Reading the interface between a minibinder and a bacterial thioesterase domain

The binder covers a helix near the N terminus of its target, a bacterial thioesterase domain-containing protein, and reaches across to a neighboring strand and loops. This surface mixes leucines and alanines with polar and charged side chains. The binder is a helical protein of 86 residues.

Target: MTPSPTAPADLLQAHVLAMPIAQTLGLRFTRVAPGRVDLEMPMQESLCFRTGQMQATAVFALADFAAVAAAGSTLPAGWVNSTVDAHVKLLAPARGSCLRARGRVVNAGRTLTVCAADVYAVAESGDETLCATLLATAHNVDGSAARPPRS

Starting binder: NERAEQEVRQSRAVLEFLEKYDSEFALRFGMSFLRYAIRQLRELREEGKDSDESYKEAMELARKIAEAISEQTGSDEALELAAQLN

The two are predicted to dock like this:
């Protein structure tokens, strides 16, 4: 039996997890499928602005990663993307043992993909409360042939 | 061990990518992933998981990634990072 070809999902995960900021946030993939990425971010005191409540910037970062990775999951191997713009609405305190983000593609284009994410604060009981929602645009780039950014 | 199995799948994907592409982006990505993989393997060893079959496979894949980067760049940096696993 021929070994299975490299899945785009594994390469996407490797790309995100190799980023130092993703490691600082403690991001973990809980789902990767075409156009859908679920991430978890553990509660960390260093990400809180008061005991047990995550700072808005961390909540935004989680939402951004989930949305843009969902957009990235629809791209061929070797393609990458980056955020062009994003709008987040903070809806409730980000409290709990972790946050979960559910990212999805809204509209996939060749150059630009519109994507979204909802962020849930997860209590120790497992109960989820929607605490943020994000709409973003990602720019798609063929990373296998792309030139370095101009300095 | 689930973490070790995940590392194997991700490392295999990265190695296959580096065998097809040698752009500056691909090599930078390869180096970034290698640093991440080495940290994951050290953590698994500290947890006593270094006799696991998937851990051993992930170790070998990390070495192959380092070799691929070294061959394409002509630099020993990746090989020196991988040597930290010994």
């Amino acid at each position: 039996m021929t070994p299975s070809p490299t899945a785009p999902a594994d390469l996407l995960q490797a790309h995100v997890l190799a980023m130092p900021i993703a490691q600082t946030l403690g991001l973990r993939f809980t789902r990767v499928a075409p156009g859908r990425v679920d991430l978890e971010m553990p509660m960390q005191e260093s990400l809180c602005f008061r005991t047990g409540q995550m700072q808005a910037t961390a909540v935004f970062a989680l939402a951004d990663f989930a949305a843009v990775a969902a957009a990235g999951s629809t791209l061929p191997a070797g393609w990458v993307n980056s955020t062009v713009d994003a709008h987040v609405k903070l809806l409730a305190p980000a409290r709990g043992s972790c946050l979960r983000a559910r990212g999805r593609v809204v509209n996939a284009g060749r150059t630009l993909t519109v994507c979204a994410a909802d962020v849930y604060a997860v209590a120790e009981s497992g109960d989820e409360t929607l605490c943020a929602t994000l709409l973003a645009t990602a720019h798609n780039v063929d990373g296998s042939a792309a030139r370095p950014p101009r300095s | 061990n689930e973490r070790a199995e995940q590392e194997v799948r991700q490392s295999r994907a990265v190695l296959e990518f580096l065998e097809k592409y040698d752009s500056e982006f691909a090599l930078r990505f390869g180096m970034s992933f290698l640093r991440y993989a080495i940290r994951q393997l050290r953590e698994l060893r500290e947890e006593g998981k270094d006799s696991d079959e998937s851990y051993k496979e992930a170790m070998e894949l990390a070495r192959k990634i380092a070799e691929a980067i070294s061959e394409q760049t002509g630099s020993d940096e990746a090989l020196e990072l991988a040597a930290q696993l010994n």

All structures and effects on binding described here are computed, so they are plausible estimates rather than measurements. Each candidate carries one or more substitutions and is compared with the parent, the best design so far. Target residues are always labeled as such, and all others belong to the binder.

The first candidate, Y21->K, is predicted to bind far worse. Y21 lies in the loop between helices 1 and 2 and rests against target S144. With lysine there, the binder cannot be placed reliably on the target, so the new contacts are unknown. A flexible, charged chain is probably a poor replacement for a broad ring.

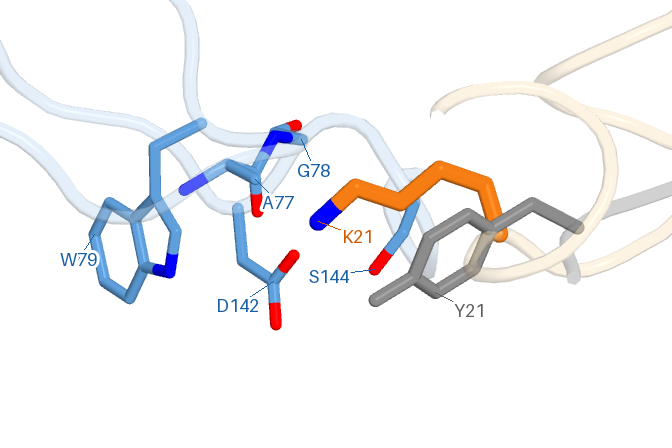
Y21->K, overlaid on the parent's pose near target A77, G78 and S144, with the old side chain gray, the new one orange and target residues blue. Only one of the repeated predictions is pictured each time, with dashes for its possible hydrogen bonds; the text follows the consensus of the predictions, so the two can differ.

Combining E7->L in helix 1 with S32->A in helix 2 is expected to enhance affinity. Position 7 has no lasting target contact in either form, and position 32 only grazes target A18 before and after, so the contacts do not explain the gain. Both new residues favor helices and may steady the fold. This candidate becomes the parent.

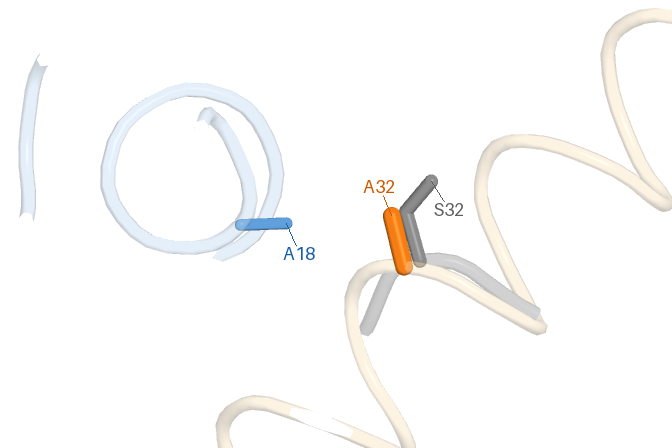
S32->A beside target A18.

Y36->I, in helix 2, is expected to reduce affinity sharply. The tyrosine lies against target L17 and Q23, while isoleucine reaches only target Q23. Although hydrophobic, the shorter, branched side chain apparently cannot span the distance to the leucine.

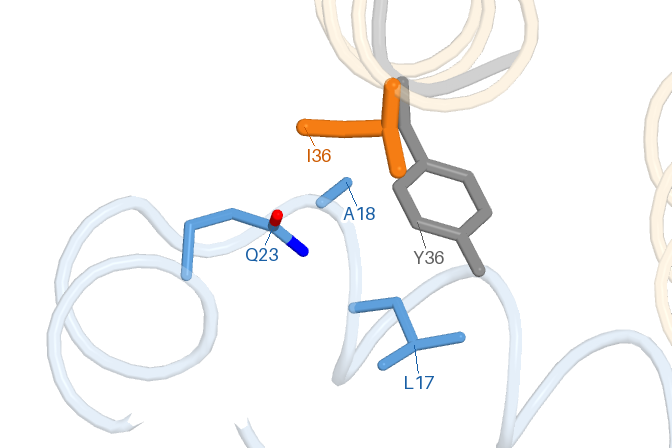
Y36->I with target L17, A18 and Q23.

A candidate with Q10->N in helix 1 and F29->Y in helix 2 is predicted to bind worse. Q10 hydrogen-bonds to target Q13, whereas the shorter asparagine sits against target A14. Y29 keeps the phenylalanine's packing on target L11, A14 and H15 and adds hydrogen bonds to the backbone of target L11 and H15. Elsewhere, Q6 bonds to target Q13 and Y36 meets target A18, but R9 loses its salt bridge to target D10. Either substitution could be responsible, and the new hydrogen bonds may not repay the cost of taking a hydroxyl out of water.

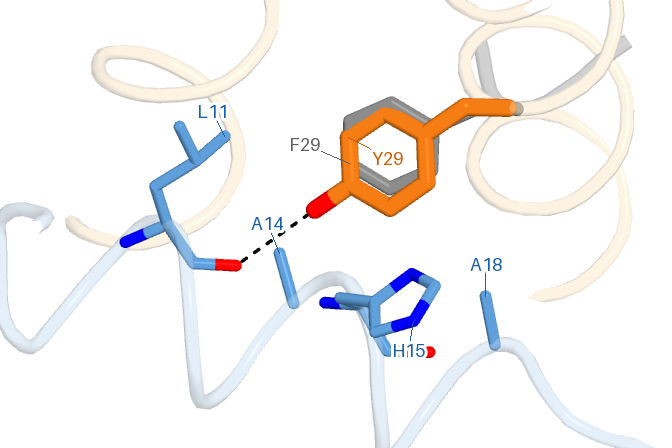
F29->Y among target L11, A14, H15 and A18.

With R9->D in helix 1 and F33->M in helix 2, predicted affinity falls steeply. The salt bridge from R9 to target D10 gives way to two negative charges close together. M33 still meets target A14, as the phenylalanine does. Repulsion is a likely cause, though losing the ring may also matter.

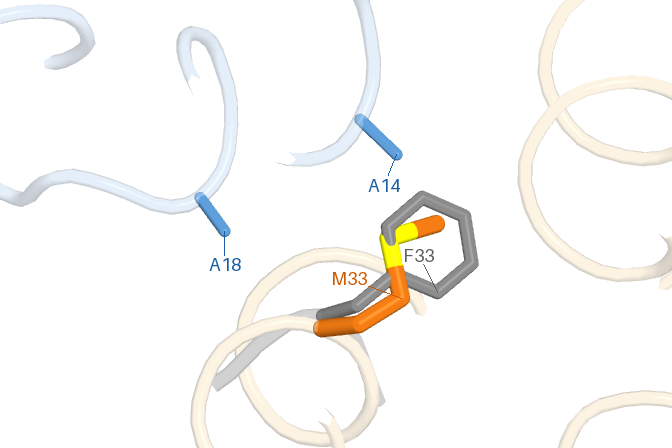
F33->M near target A14 and A18.

R39->K, in helix 2, is predicted to improve binding. The arginine hydrogen-bonds to target Q23, and the lysine merely brushes it. The contacts offer no reason for the gain, but this bond is evidently dispensable. K39 is carried into the new parent.

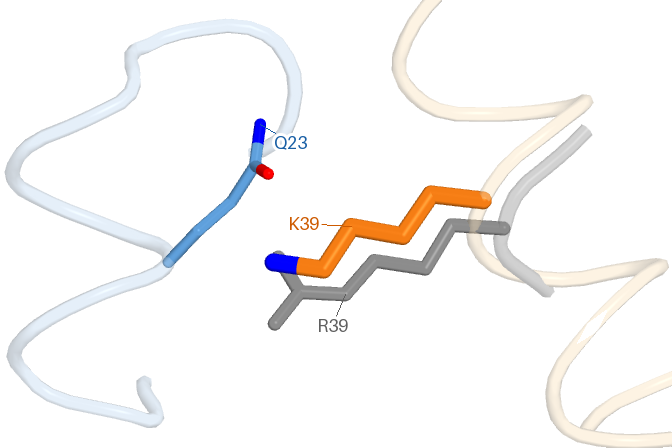
R39->K beside target Q23.

A78->P leaves expected affinity about the same. This position in helix 4 has no stable contact with the target in either form. Proline often disrupts helices, yet it seems tolerated here. The parent stays, as it does after any tie.

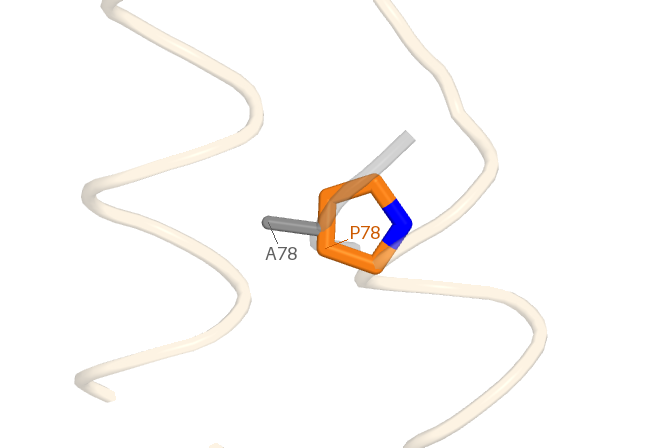
A78->P, with no target residue near enough to draw.

The triple substitution F25->S, A32->L and F33->I, all in helix 2, is predicted to bind much worse. F25 nestles against target H15, V80 and G143, and serine holds none of these contacts. L32 still only skims target A18, while I33 keeps contact with target A14 and adds target A18. Removing the large ring at 25 is the most obvious suspect, although its effect is not isolated.

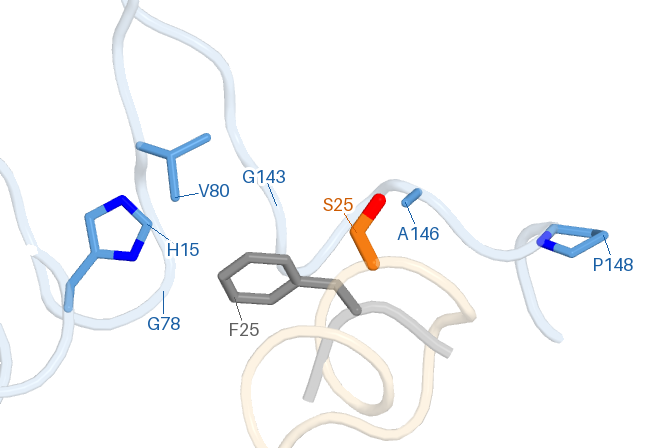
F25->S with target H15, G78, V80 and G143.

E24->N, at the start of helix 2, is expected to be neutral. Neither side chain engages the target consistently in this background, so the negative charge appears to contribute little.

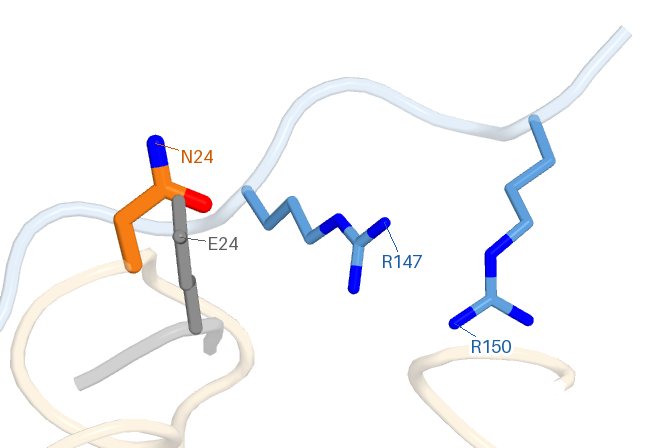
E24->N near target R147 and R150.

R9->K makes little difference to predicted binding. Lysine keeps the positive charge but makes only glancing contact with target D10, in place of the salt bridge. The exact pairing seems unnecessary, at least while the charges remain compatible.

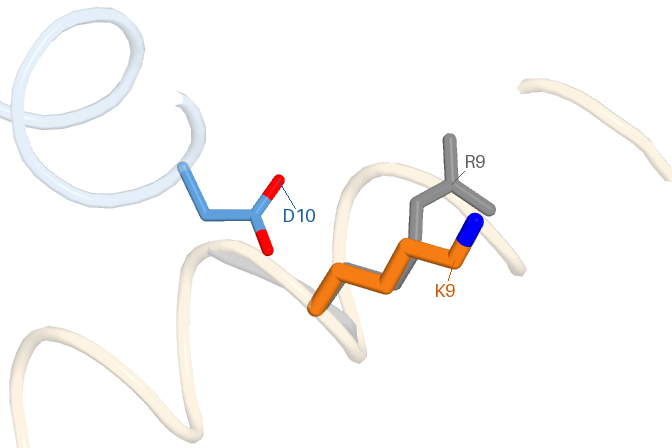
R9->K beside target D10.

Together, R9->D, F17->W and F29->V are expected to reduce affinity greatly. D9 again puts a like charge next to target D10. In helix 1, W17 covers target L11 and G78 just as F17 does. V29 retains target H15 but loses target L11 and A14, and F25 also slips off target H15. Repulsion and thinner packing could both contribute, and the tryptophan cannot be judged separately.

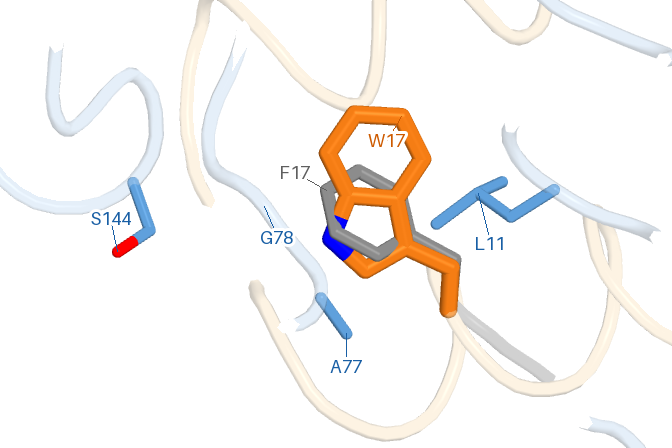
F17->W with target L11, A77, G78 and S144.

The candidate carrying Y21->F, E24->D and R63->F is predicted to bind about as well as the parent. F21 rests on target S144 as the tyrosine does, suggesting that the ring matters more than its hydroxyl. D24 gains only a faint touch on target P148, and position 63 in helix 3 stays out of the interface.

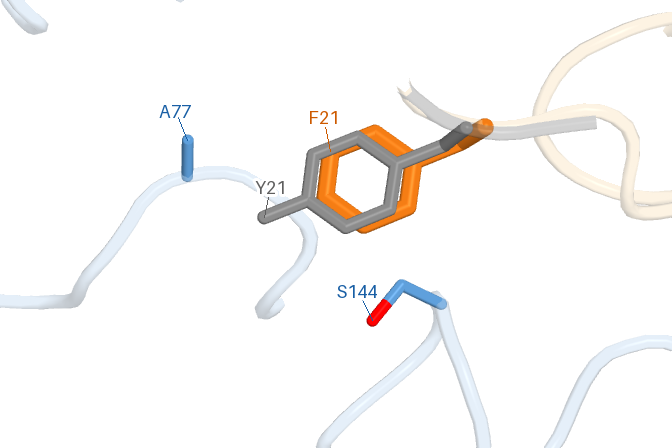
Y21->F near target A77 and S144.

For A13->L in helix 1 with A32->I, the prediction is much weaker binding. A13 fits against target D10 and L11, and leucine extends to target A7 as well. I32 presses on target A18, which alanine hardly reaches. The whole binder shifts: Q10 trades its hydrogen bond to target Q13 for contact with target A14, and K39 bonds to target Q23. The added bulk probably pushes the helices out of a snug fit, despite the new contacts.

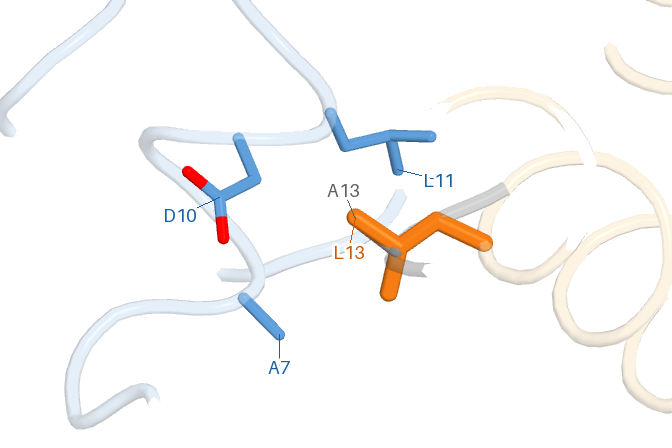
A13->L with target A7, D10 and L11.

A13->I alone is expected to reduce affinity. Isoleucine keeps the contacts with target D10 and L11 and adds target P8, but Q10 again loses its bond to target Q13. This supports the inference that position 13 has room only for a small side chain.

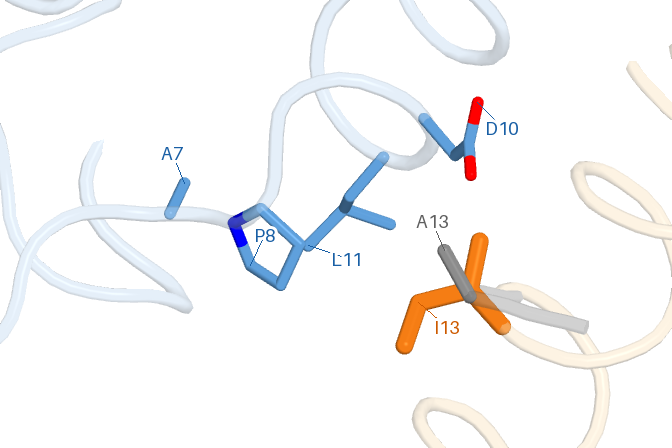
A13->I with target A7, P8, D10 and L11.

Q6->L and Q10->L in helix 1, together with Y21->F, are predicted to enhance affinity. Position 6 stays marginal, exchanging a light touch on target F29 for one on target Q13. L10 gives up the glutamine's hydrogen bond to target Q13 but lies across target D10, Q13 and A14. F21 remains on target S144. Even polar residues have carbon atoms that a leucine can cover, and this broader packing may outweigh the lost bond. All three substitutions pass into the new parent.

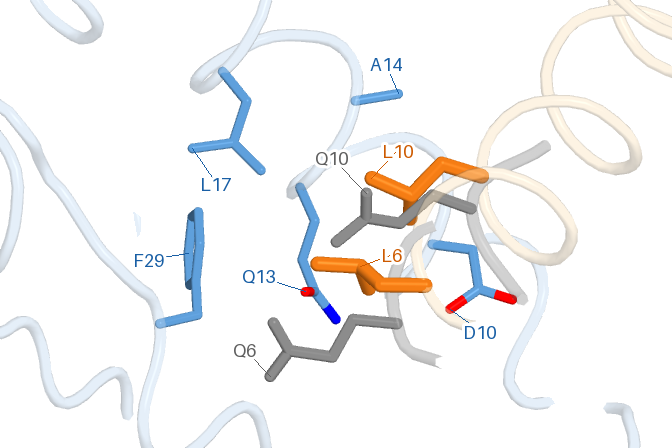
Q10->L and Q6->L with target D10, Q13, A14, L17 and F29.

L6->Q and F21->Y, combined with I38->V in helix 2, leave predicted affinity essentially unchanged. Q6 brushes target Q13 and L17, Y21 touches target S144 more lightly than F21, and position 38 makes no regular contact. Undoing two of the three preceding substitutions costs little, which points to L10 as the main source of that gain, provided V38 is not masking a loss.

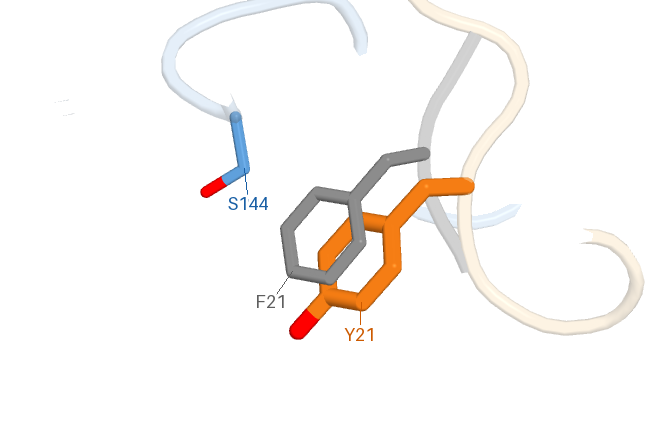
F21->Y beside target S144.

E24->D has no appreciable effect on expected binding. It shortens the side chain while keeping the charge, and neither version holds on to the target.

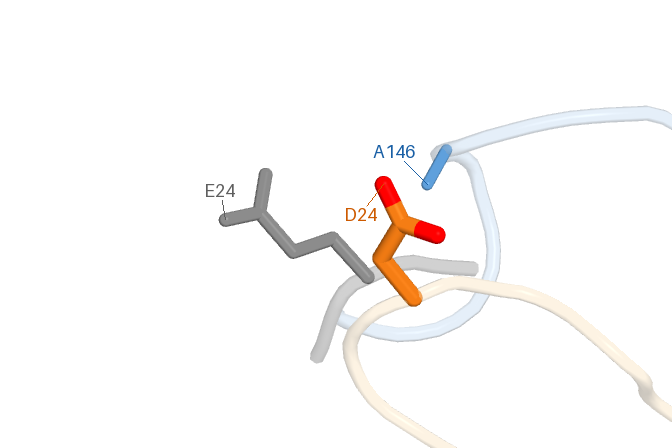
E24->D near target A146.

With E19->K in helix 1 and R45->K in helix 2, predicted binding is on a par with the parent's. Neither position forms a persistent target contact before or after, which may be why even a charge reversal is tolerated.

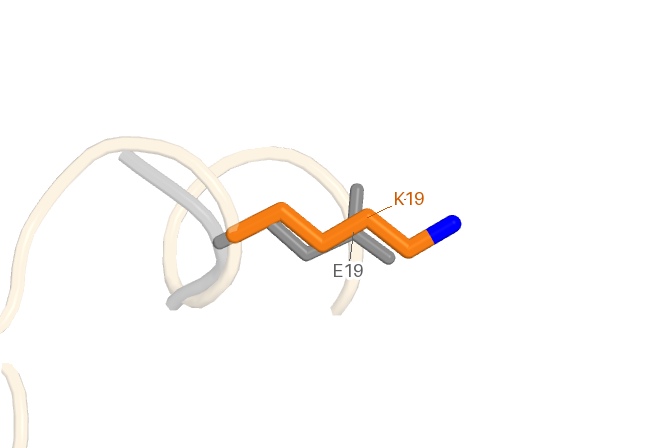
E19->K, with no target residue within drawing range.

L15->Y and F17->Y, both in helix 1, are expected to leave affinity much as it is. Position 15 stays clear of the target, and Y17 preserves the packing on target L11 and G78. The ring seems to do the same job with a hydroxyl attached.

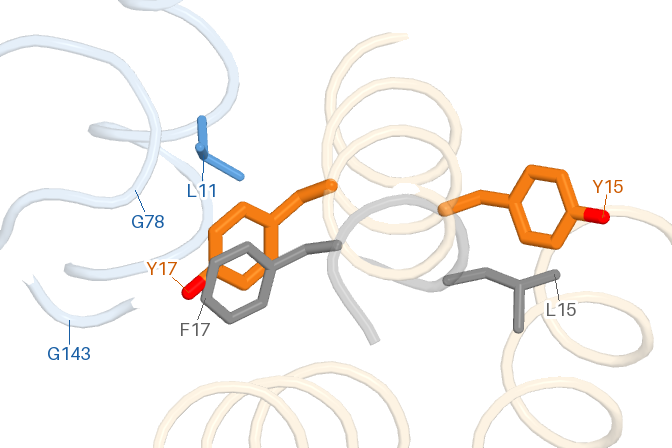
F17->Y and L15->Y with target L11, G78 and G143.

The best design overall carries Q6->L, E7->L, Q10->L, Y21->F, S32->A and R39->K. It is predicted to bind far better than the starting binder, and its interface is modelled with confidence.

Final binder: NERAELLVRLSRAVLEFLEKFDSEFALRFGMAFLRYAIKQLRELREEGKDSDESYKEAMELARKIAEAISEQTGSDEALELAAQLN

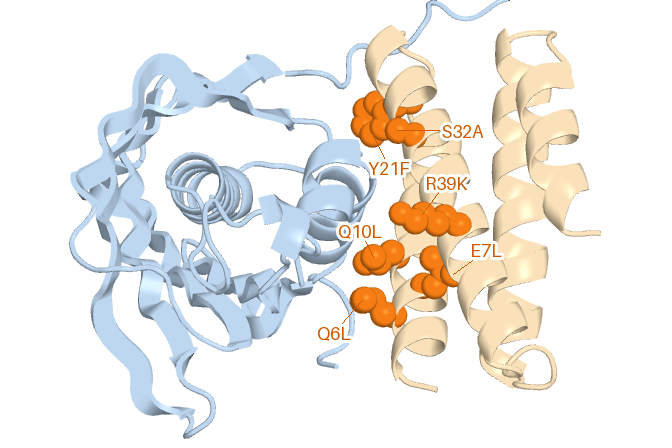
The final complex, with the target pale blue, the binder pale orange and side chains that differ from the start as orange spheres.

For this target, the predictions favor a broad aromatic face. F17 covers target L11 and G78, F25 meets target H15, V80 and G143, and F29 and F33 lie along the target helix around its A14. Y36 spans target L17, A18 and Q23, and either phenylalanine or tyrosine at 21 rests on target S144. The evidence for rings is most direct at 21 and 36, since the others change only in combinations. Around this face, the predictions favor leucine at 10, alanine at 13 and probably 32, lysine at 39, and a positive residue at 9 opposite target D10. In the final model, D22 also pairs with target R147 and S23 bonds to the backbone of target G143, though neither is tested.

The predictions argue against replacing the rings with smaller or charged side chains, crowding position 13, or placing an acid beside target D10. On this surface, a close nonpolar fit appears to count for more than additional hydrogen bonds.